Minibinder design against a thioredoxin family protein

A phenylalanine in a loop, just past a pair of cysteines, marks this site on a thioredoxin family protein from Planctomycetota. The binder has 69 residues and meets it with two helices and their connecting loop. All structures and outcomes here are computed, with binding judged by prediction and never measured at the bench.

Target: MRRITSLVACLGLAATAAVASTTTPAPTAAVEAASAPKAKIGEKAPAFKLKDLNGKEHSLSDFKGKTVVLEWFCPTCPFSGGKSGRSIHSTGQVKKLMANMKKADENAVYLLIDSSTAKMRMTPEQLIKKDKEVVKQLGITAPILIDTDTKVAAAYGARTTPHCYVIDGEGVLRYMGAFSDQAETNYVLKAVTAIKNGSTVSPTEQRPWGCGVKVKK

Starting binder: IIIKIIIFFIKFFKEFKETMKEYKKYMEEIKKNYGDDDDDYDDEEEMEEFMVAMIRDFKNKFKKFLKLL

Structure prediction before any mutation:
């Protein structure tokens, strides 16, 4: 009785939707398909062309043949560039990771992406100034790229600072998510090492943790 | 065993308190450029992300701590 009643209700709703669809064909499918593409494991990572703090342009294609790590960065976030016991930068965790990455793959590249213009309501010039201060204070050696319009954050689906992406030499996304489990496991190092050794990357995704990323509307 | 558990929680809450101070500074930096009635700012969403990070940190460190007992 309950299963039959539910099937009739579903068929009635589907028939009504089908009649409406015949007058405006394919708008429902187009609406669902019109969502902005996001980074997907096993696919080509979204392209970017961004300026660093000195105005030098970097694109993902500049690193063809090399494993690339992207880390979403915010200069004031207590998990990212802020002075905090939980900051991956101020506690030396990123420096340790970069040293261990160099041991695993000397050609691997580490880049920071700062998409904080929208959240902080800063001009690019104000954000660059803040980032330069934090670079000096923390001894950051990785380039920081400025995502002024937050379009790169949107394309990658960056949710937090930190949020990490590991892209192989073919431009394929192999890992995305958390920097670490906040204990003993660094997921970025595991991915870089697996790629260098020709092993399967595992895990390929981990829910990121950190401060929220705001994307411009 | 009980003493080890007490020490773990004392250390965790001390670190949590310090991180809470730093989070408040971070929130103040954000708010500097927002008006009082600006609806584009969502401090509830920011607090949710912070709490998720802190809960996740606790769970993973506590799980590791239990393995060492």
């Amino acid at each position: 009785m309950r299963r039959i009643t539910s099937l009739v209700a579903c068929l009635g709703l589907a028939a009504t939707a089908a009649v409406a669809s015949t007058t405006t064909p394919a708008p429902t499918a187009a609406v669902e398909a019109a969502s902005a593409p996001k980074a997907k494991i096993g696919e080509k990572a979204p392209a970017f062309k961004l300026k660093d703090l000195n105005g030098k342009e970097h694109s993902l294609s500049d690193f063809k043949g090399k494993t690339v790590v992207l880390e979403w960065f915010c200069p004031t976030c207590p998990f990212s560039g802020g002075k905090s016991g939980r900051s991956i930068h101020s506690t030396g965790q990123v420096k340790k990771l970069m040293a261990n990455m160099k041991k695993a793959d000397e050609n691997a590249v580490y880049l920071l992406i700062d998409s904080s213009t929208a959240k902080m309501r800063m001009t690019p010039e104000q954000l660059i100034k803040k980032d330069k201060e934090v670079v000096k204070q923390l001894g950051i050696t990785a380039p920081i790229l400025i995502d002024t319009d937050t379009k790169v954050a949107a394309a990658y689906g960056a949710r937090t600072t930190p949020h990490c992406y590991v892209i192989d030499g073919e431009g394929v996304l192999r890992y995305m998510g958390a920097f670490s489990d906040q204990a003993e496991t660094n997921y970025v190092l595991k991915a870089v090492t697996a790629i260098k050794n020709g092993s399967t990357v595992s895990p390929t995704e981990q829910r990121p943790w950190g401060c929220g990323v705001k994307v411009k509307k | 065993i009980i003493i080890k558990i007490i020490i773990f929680f004392i250390k965790f809450f001390k670190e949590f308190k310090e991180t809470m101070k730093e989070y408040k500074k971070y929130m103040e930096e954000i708010k500097k450029n927002y008006g009082d009635d600006d609806d584009d700012y969502d401090d509830e969403e920011e607090m949710e992300e912070f709490m998720v990070a802190m809960i996740r940190d606790f769970k993973n460190k506590f799980k590791k701590f239990l393995k060492l007992l």

Each step makes a change to the current lead, initially the starting binder, and is compared with it.

1. What does Glu18Asp do in the binder's first helix? Prediction: it scores level with the current lead. Neither acid keeps a steady contact with the target, so shortening the side chain has little to disturb.

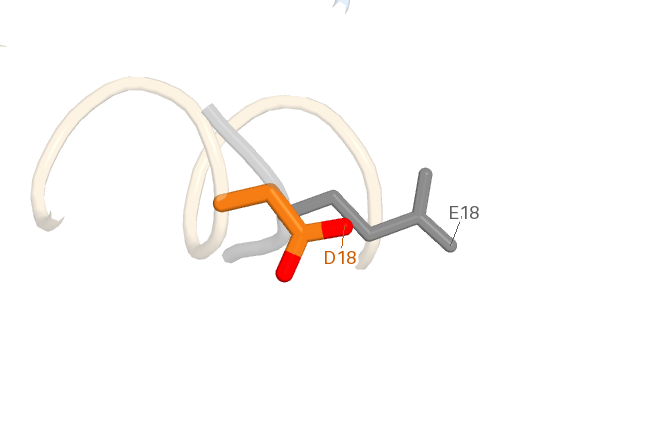
Glu18Asp, with the old side chain gray and the new one orange; target residues, blue in these close-ups, are too distant to appear. In every panel, a dashed line is a polar contact in that particular model; the discussion ignores those that don't recur across predictions.

2. How does Ile1Met fare at the binder's N-terminus? Prediction: the calculation has no preference. One hydrophobic residue replaces another, and neither engages the target consistently.

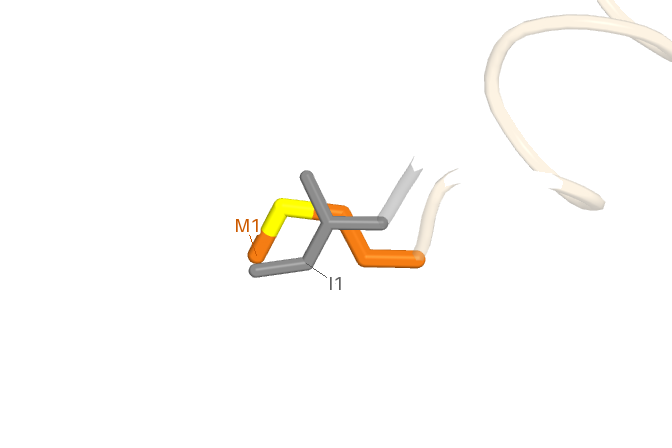
Ile1Met, with no target residue near enough to draw.

3. What follows from Glu15Asp in the first helix? Prediction: the result is a tie. Glutamate forms a salt bridge with target Arg86, whereas aspartate hydrogen-bonds to it through the binder's backbone. The bridge seems dispensable, though new packing by binder Asp57 on that arginine may compensate.

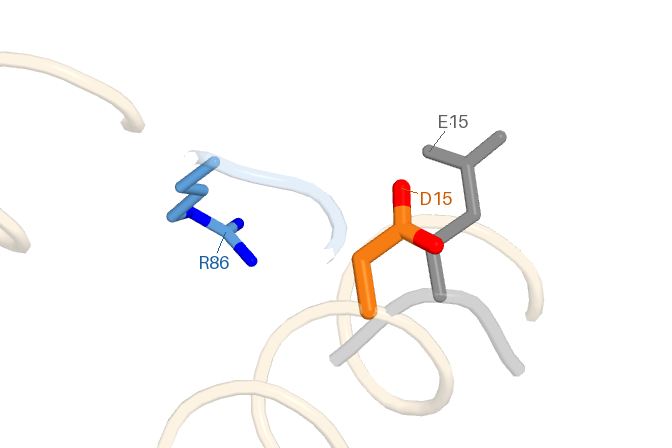
Glu15Asp beside target Arg86.

4. Where does Ala53Thr, in the second helix, leave the design? Prediction: it comes out ahead and becomes the current lead. Alanine touches only target Phe79. Threonine keeps that contact, packs against target Trp209 and hydrogen-bonds to the backbone of target Gly210, while its own backbone bonds to target Gln182. Its methyl and hydroxyl groups probably suit a spot that mixes aromatic rings with exposed backbone.

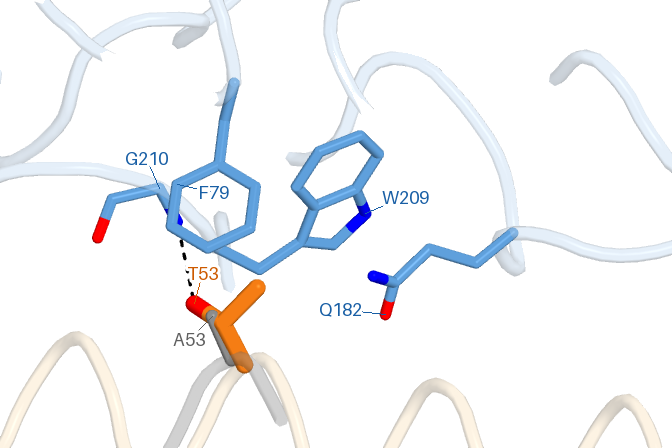
Ala53Thr with target Phe79, Gln182, Trp209 and Gly210.

5. What is the effect of Glu49Asp in the second helix? Prediction: there is no real change. Both acids only graze the target around Gly210 and Gly212, perhaps too lightly for length to matter.

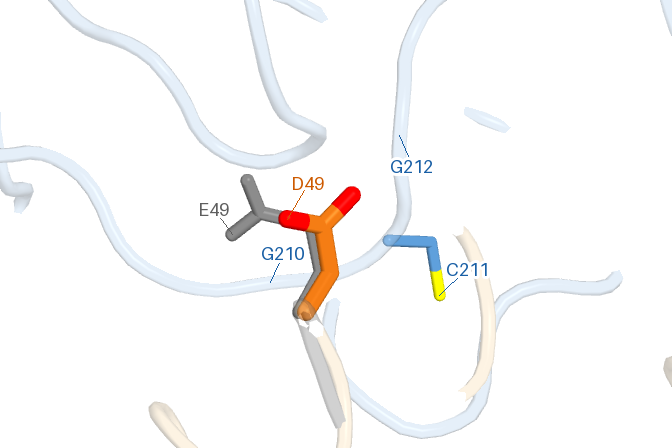
Glu49Asp near target Gly210, Cys211 and Gly212.

6. How is Asn33Glu, at the end of the first helix, received? Prediction: it scores below the current lead. Asparagine hydrogen-bonds to the backbone of target Met120 and Arg121 and rests against that arginine. Glutamate holds no lasting contact, despite the positive charge nearby. The likely cause is that it is longer and cannot donate hydrogen bonds as an amide does.

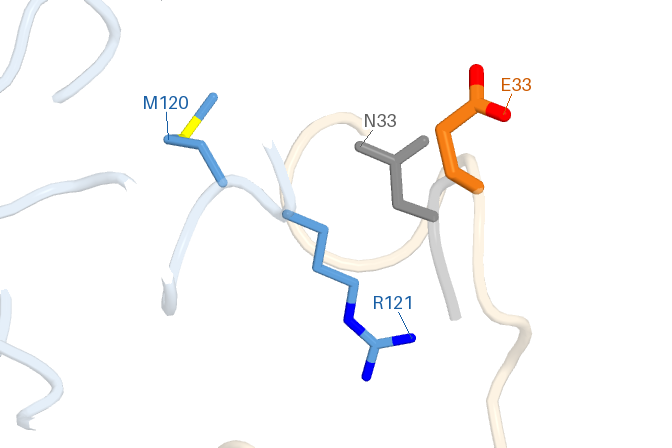
Asn33Glu with target Met120 and Arg121.

7. Does Phe16Leu in the first helix matter? Prediction: the two designs come out even. Either side chain merely brushes target Arg86, so the aromatic ring appears unnecessary.

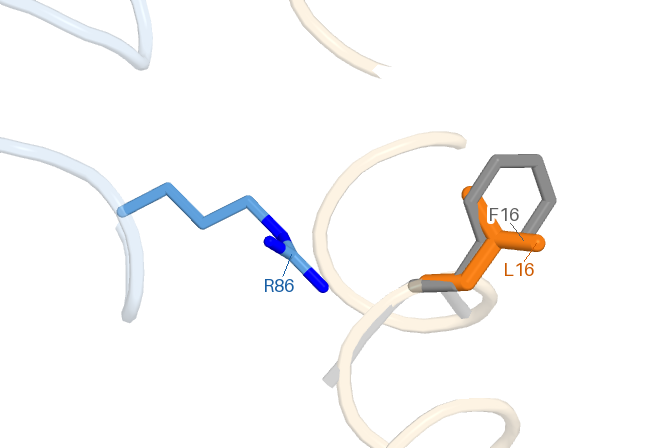
Phe16Leu near target Arg86.

8. What happens with Glu29Trp, late in the first helix? Prediction: the calculation disfavors it. Glutamate lies against target Thr76 and Met120, and tryptophan trades Thr76 for Met122. Binder Asn33 and Tyr34 each lose a hydrogen bond to the target's backbone, and binder Asp40 loses its salt bridge to target Arg121. The bulky ring may unsettle this polar network.

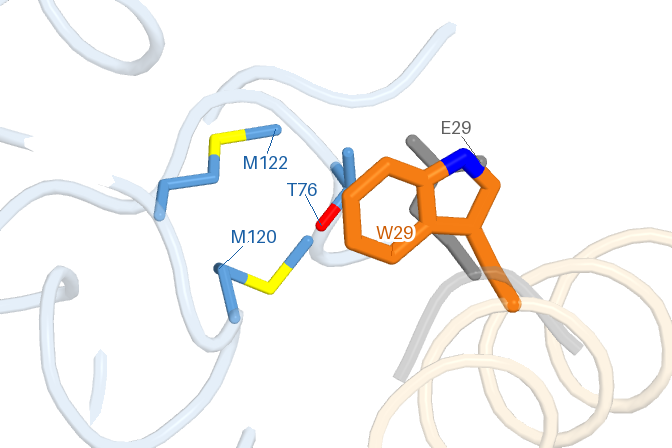
Glu29Trp with target Thr76, Met120 and Met122.

9. How does Glu22Asp, midway along the first helix, compare? Prediction: it is neither ahead nor behind. Glutamate leans on target Lys83 and Ser84, while aspartate touches only Ser84 but hydrogen-bonds to it. Binder Thr53 also loses its backbone bond to target Gln182, and these differences may cancel.

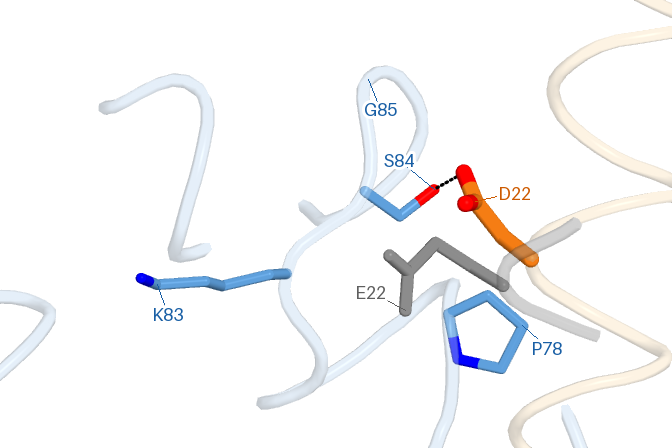
Glu22Asp with target Pro78, Lys83, Ser84 and Gly85.

10. What does Glu15Gln bring to the first helix? Prediction: it scores about the same. Glutamate's salt bridge and backbone hydrogen bond to target Arg86 give way to a glancing touch. Again the charge looks optional, although a new bridge from binder Glu49 to target Arg159 could offset the loss.

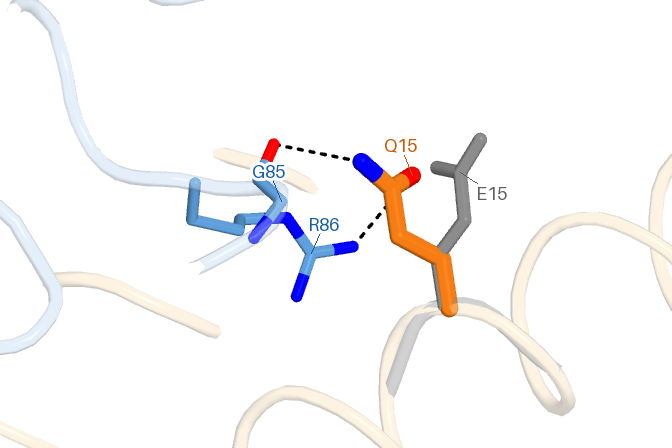
Glu15Gln near target Gly85 and Arg86.

11. What comes of Asp40Glu in the binder's connecting loop? Prediction: it draws with the current lead. The longer acid keeps the salt bridge to target Arg121 and the bond from its own backbone to target Lys214, but drops the bridge to that lysine. Those remaining links apparently suffice.

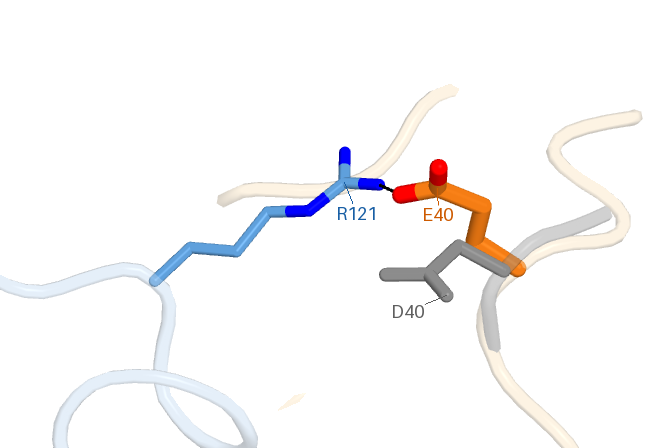
Asp40Glu beside target Arg121.

12. How does the design respond to Phe50His in the second helix? Prediction: it falls far behind. Phenylalanine packs against target Phe79. Histidine does too, also reaching target Trp209 and hydrogen-bonding to target Gln182, but the binder shifts and its Asn33 loses its bonds to the backbone of target Met120 and Arg121. A nonpolar ring here probably helps seat the whole binder, which extra local contacts cannot make up for.

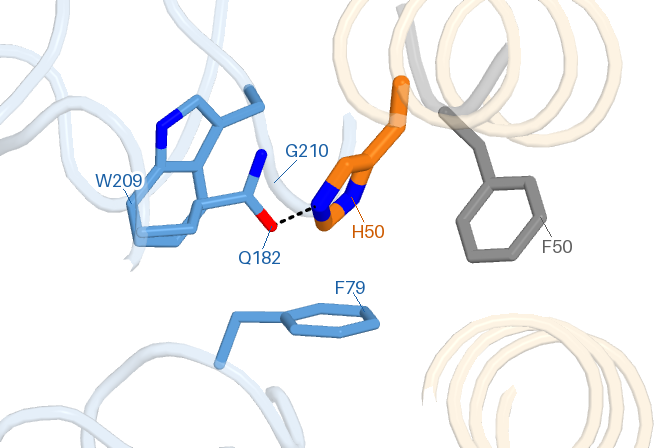
Phe50His with target Phe79, Gln182, Trp209 and Gly210.

13. What about Glu15Ser in the first helix? Prediction: it is favored by the calculation and takes over as the current lead. Serine keeps the backbone hydrogen bond to target Arg86 and replaces the salt bridge with a side-chain hydrogen bond. Since aspartate and glutamine bring no gain, a short hydroxyl side chain may fit this arginine especially well. Binder Tyr34 also gains a bond to the backbone of target Ala118.

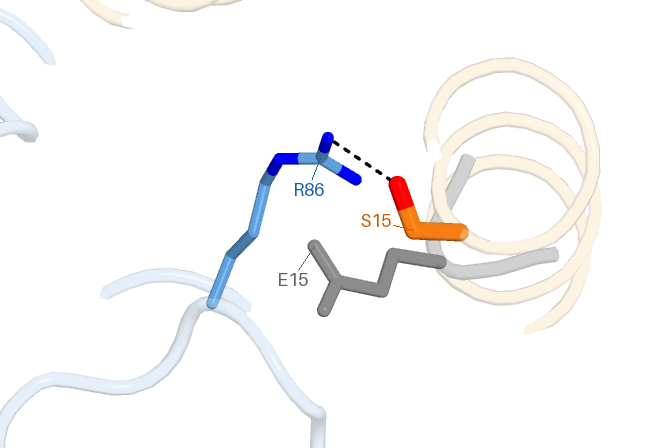
Glu15Ser beside target Arg86.

14. What does Tyr34His do in the connecting loop? Prediction: it matches the current lead. Both rings hydrogen-bond to the backbone of target Ala118 and Lys119 and lie against target Arg121, so histidine seems able to do the same job.

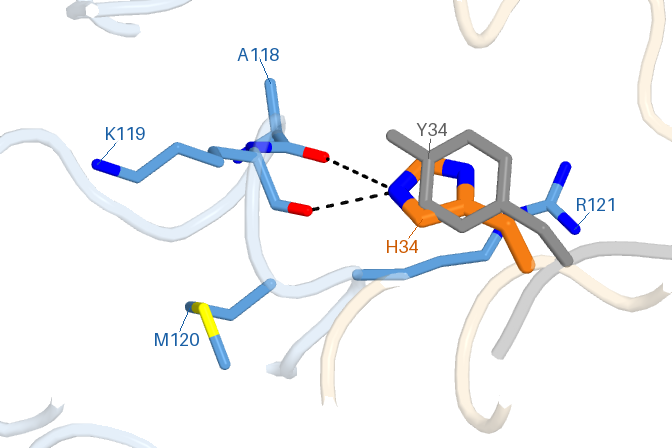
Tyr34His with target Ala118, Lys119, Met120 and Arg121.

15. How does Phe16Asp in the first helix turn out? Prediction: it comes out behind. Phenylalanine hardly reaches target Arg86, whereas aspartate forms a salt bridge with it, and binder Val52 loses contact with target Arg207. The contacts do not readily explain the drop. Because leucine is tolerated, the binder may need a hydrophobic residue here to support its own fold.

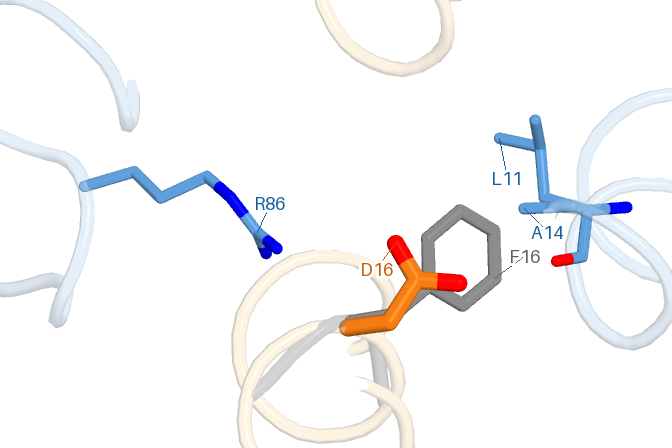
Phe16Asp with target Leu11, Ala14 and Arg86.

The best design overall carries Glu15Ser/Ala53Thr. It scores far above the starting binder, and its interface is predicted with confidence.

Final binder: IIIKIIIFFIKFFKSFKETMKEYKKYMEEIKKNYGDDDDDYDDEEEMEEFMVTMIRDFKNKFKKFLKLL

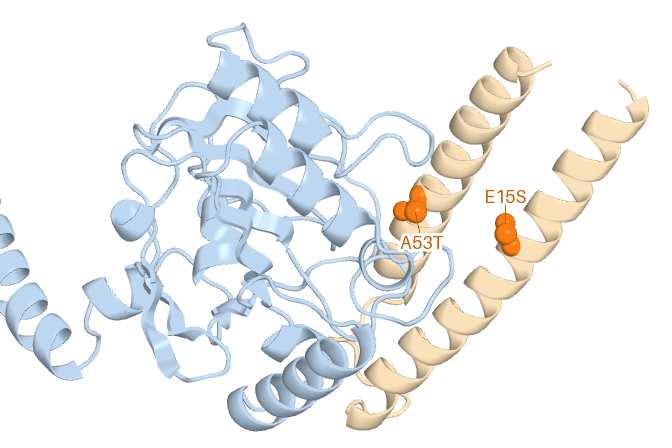
The final complex, with the target pale blue, the binder pale orange and the changed side chains as orange spheres.

What does this target want from a binder? Around target Phe79, the predictions favor a nonpolar ring at binder position 50 and threonine at 53, which also reaches target Trp209 and Gly210. At target Arg86 they favor serine at binder position 15. Binder Thr19, Met54 and Asp57 also meet that arginine, and binder Tyr26 covers target Thr76 to Pro78, though these positions are untested.

Along target Ala118 to Arg121, the predictions favor hydrogen-bond donors, with asparagine at binder position 33 and tyrosine or histidine at 34, backed by either acid at 40. They disfavor histidine at 50 most strongly, and also tryptophan at 29, glutamate at 33 and aspartate at 16, where a hydrophobic residue does better. Placing an acid near one of this target's arginines is not enough to improve predicted binding.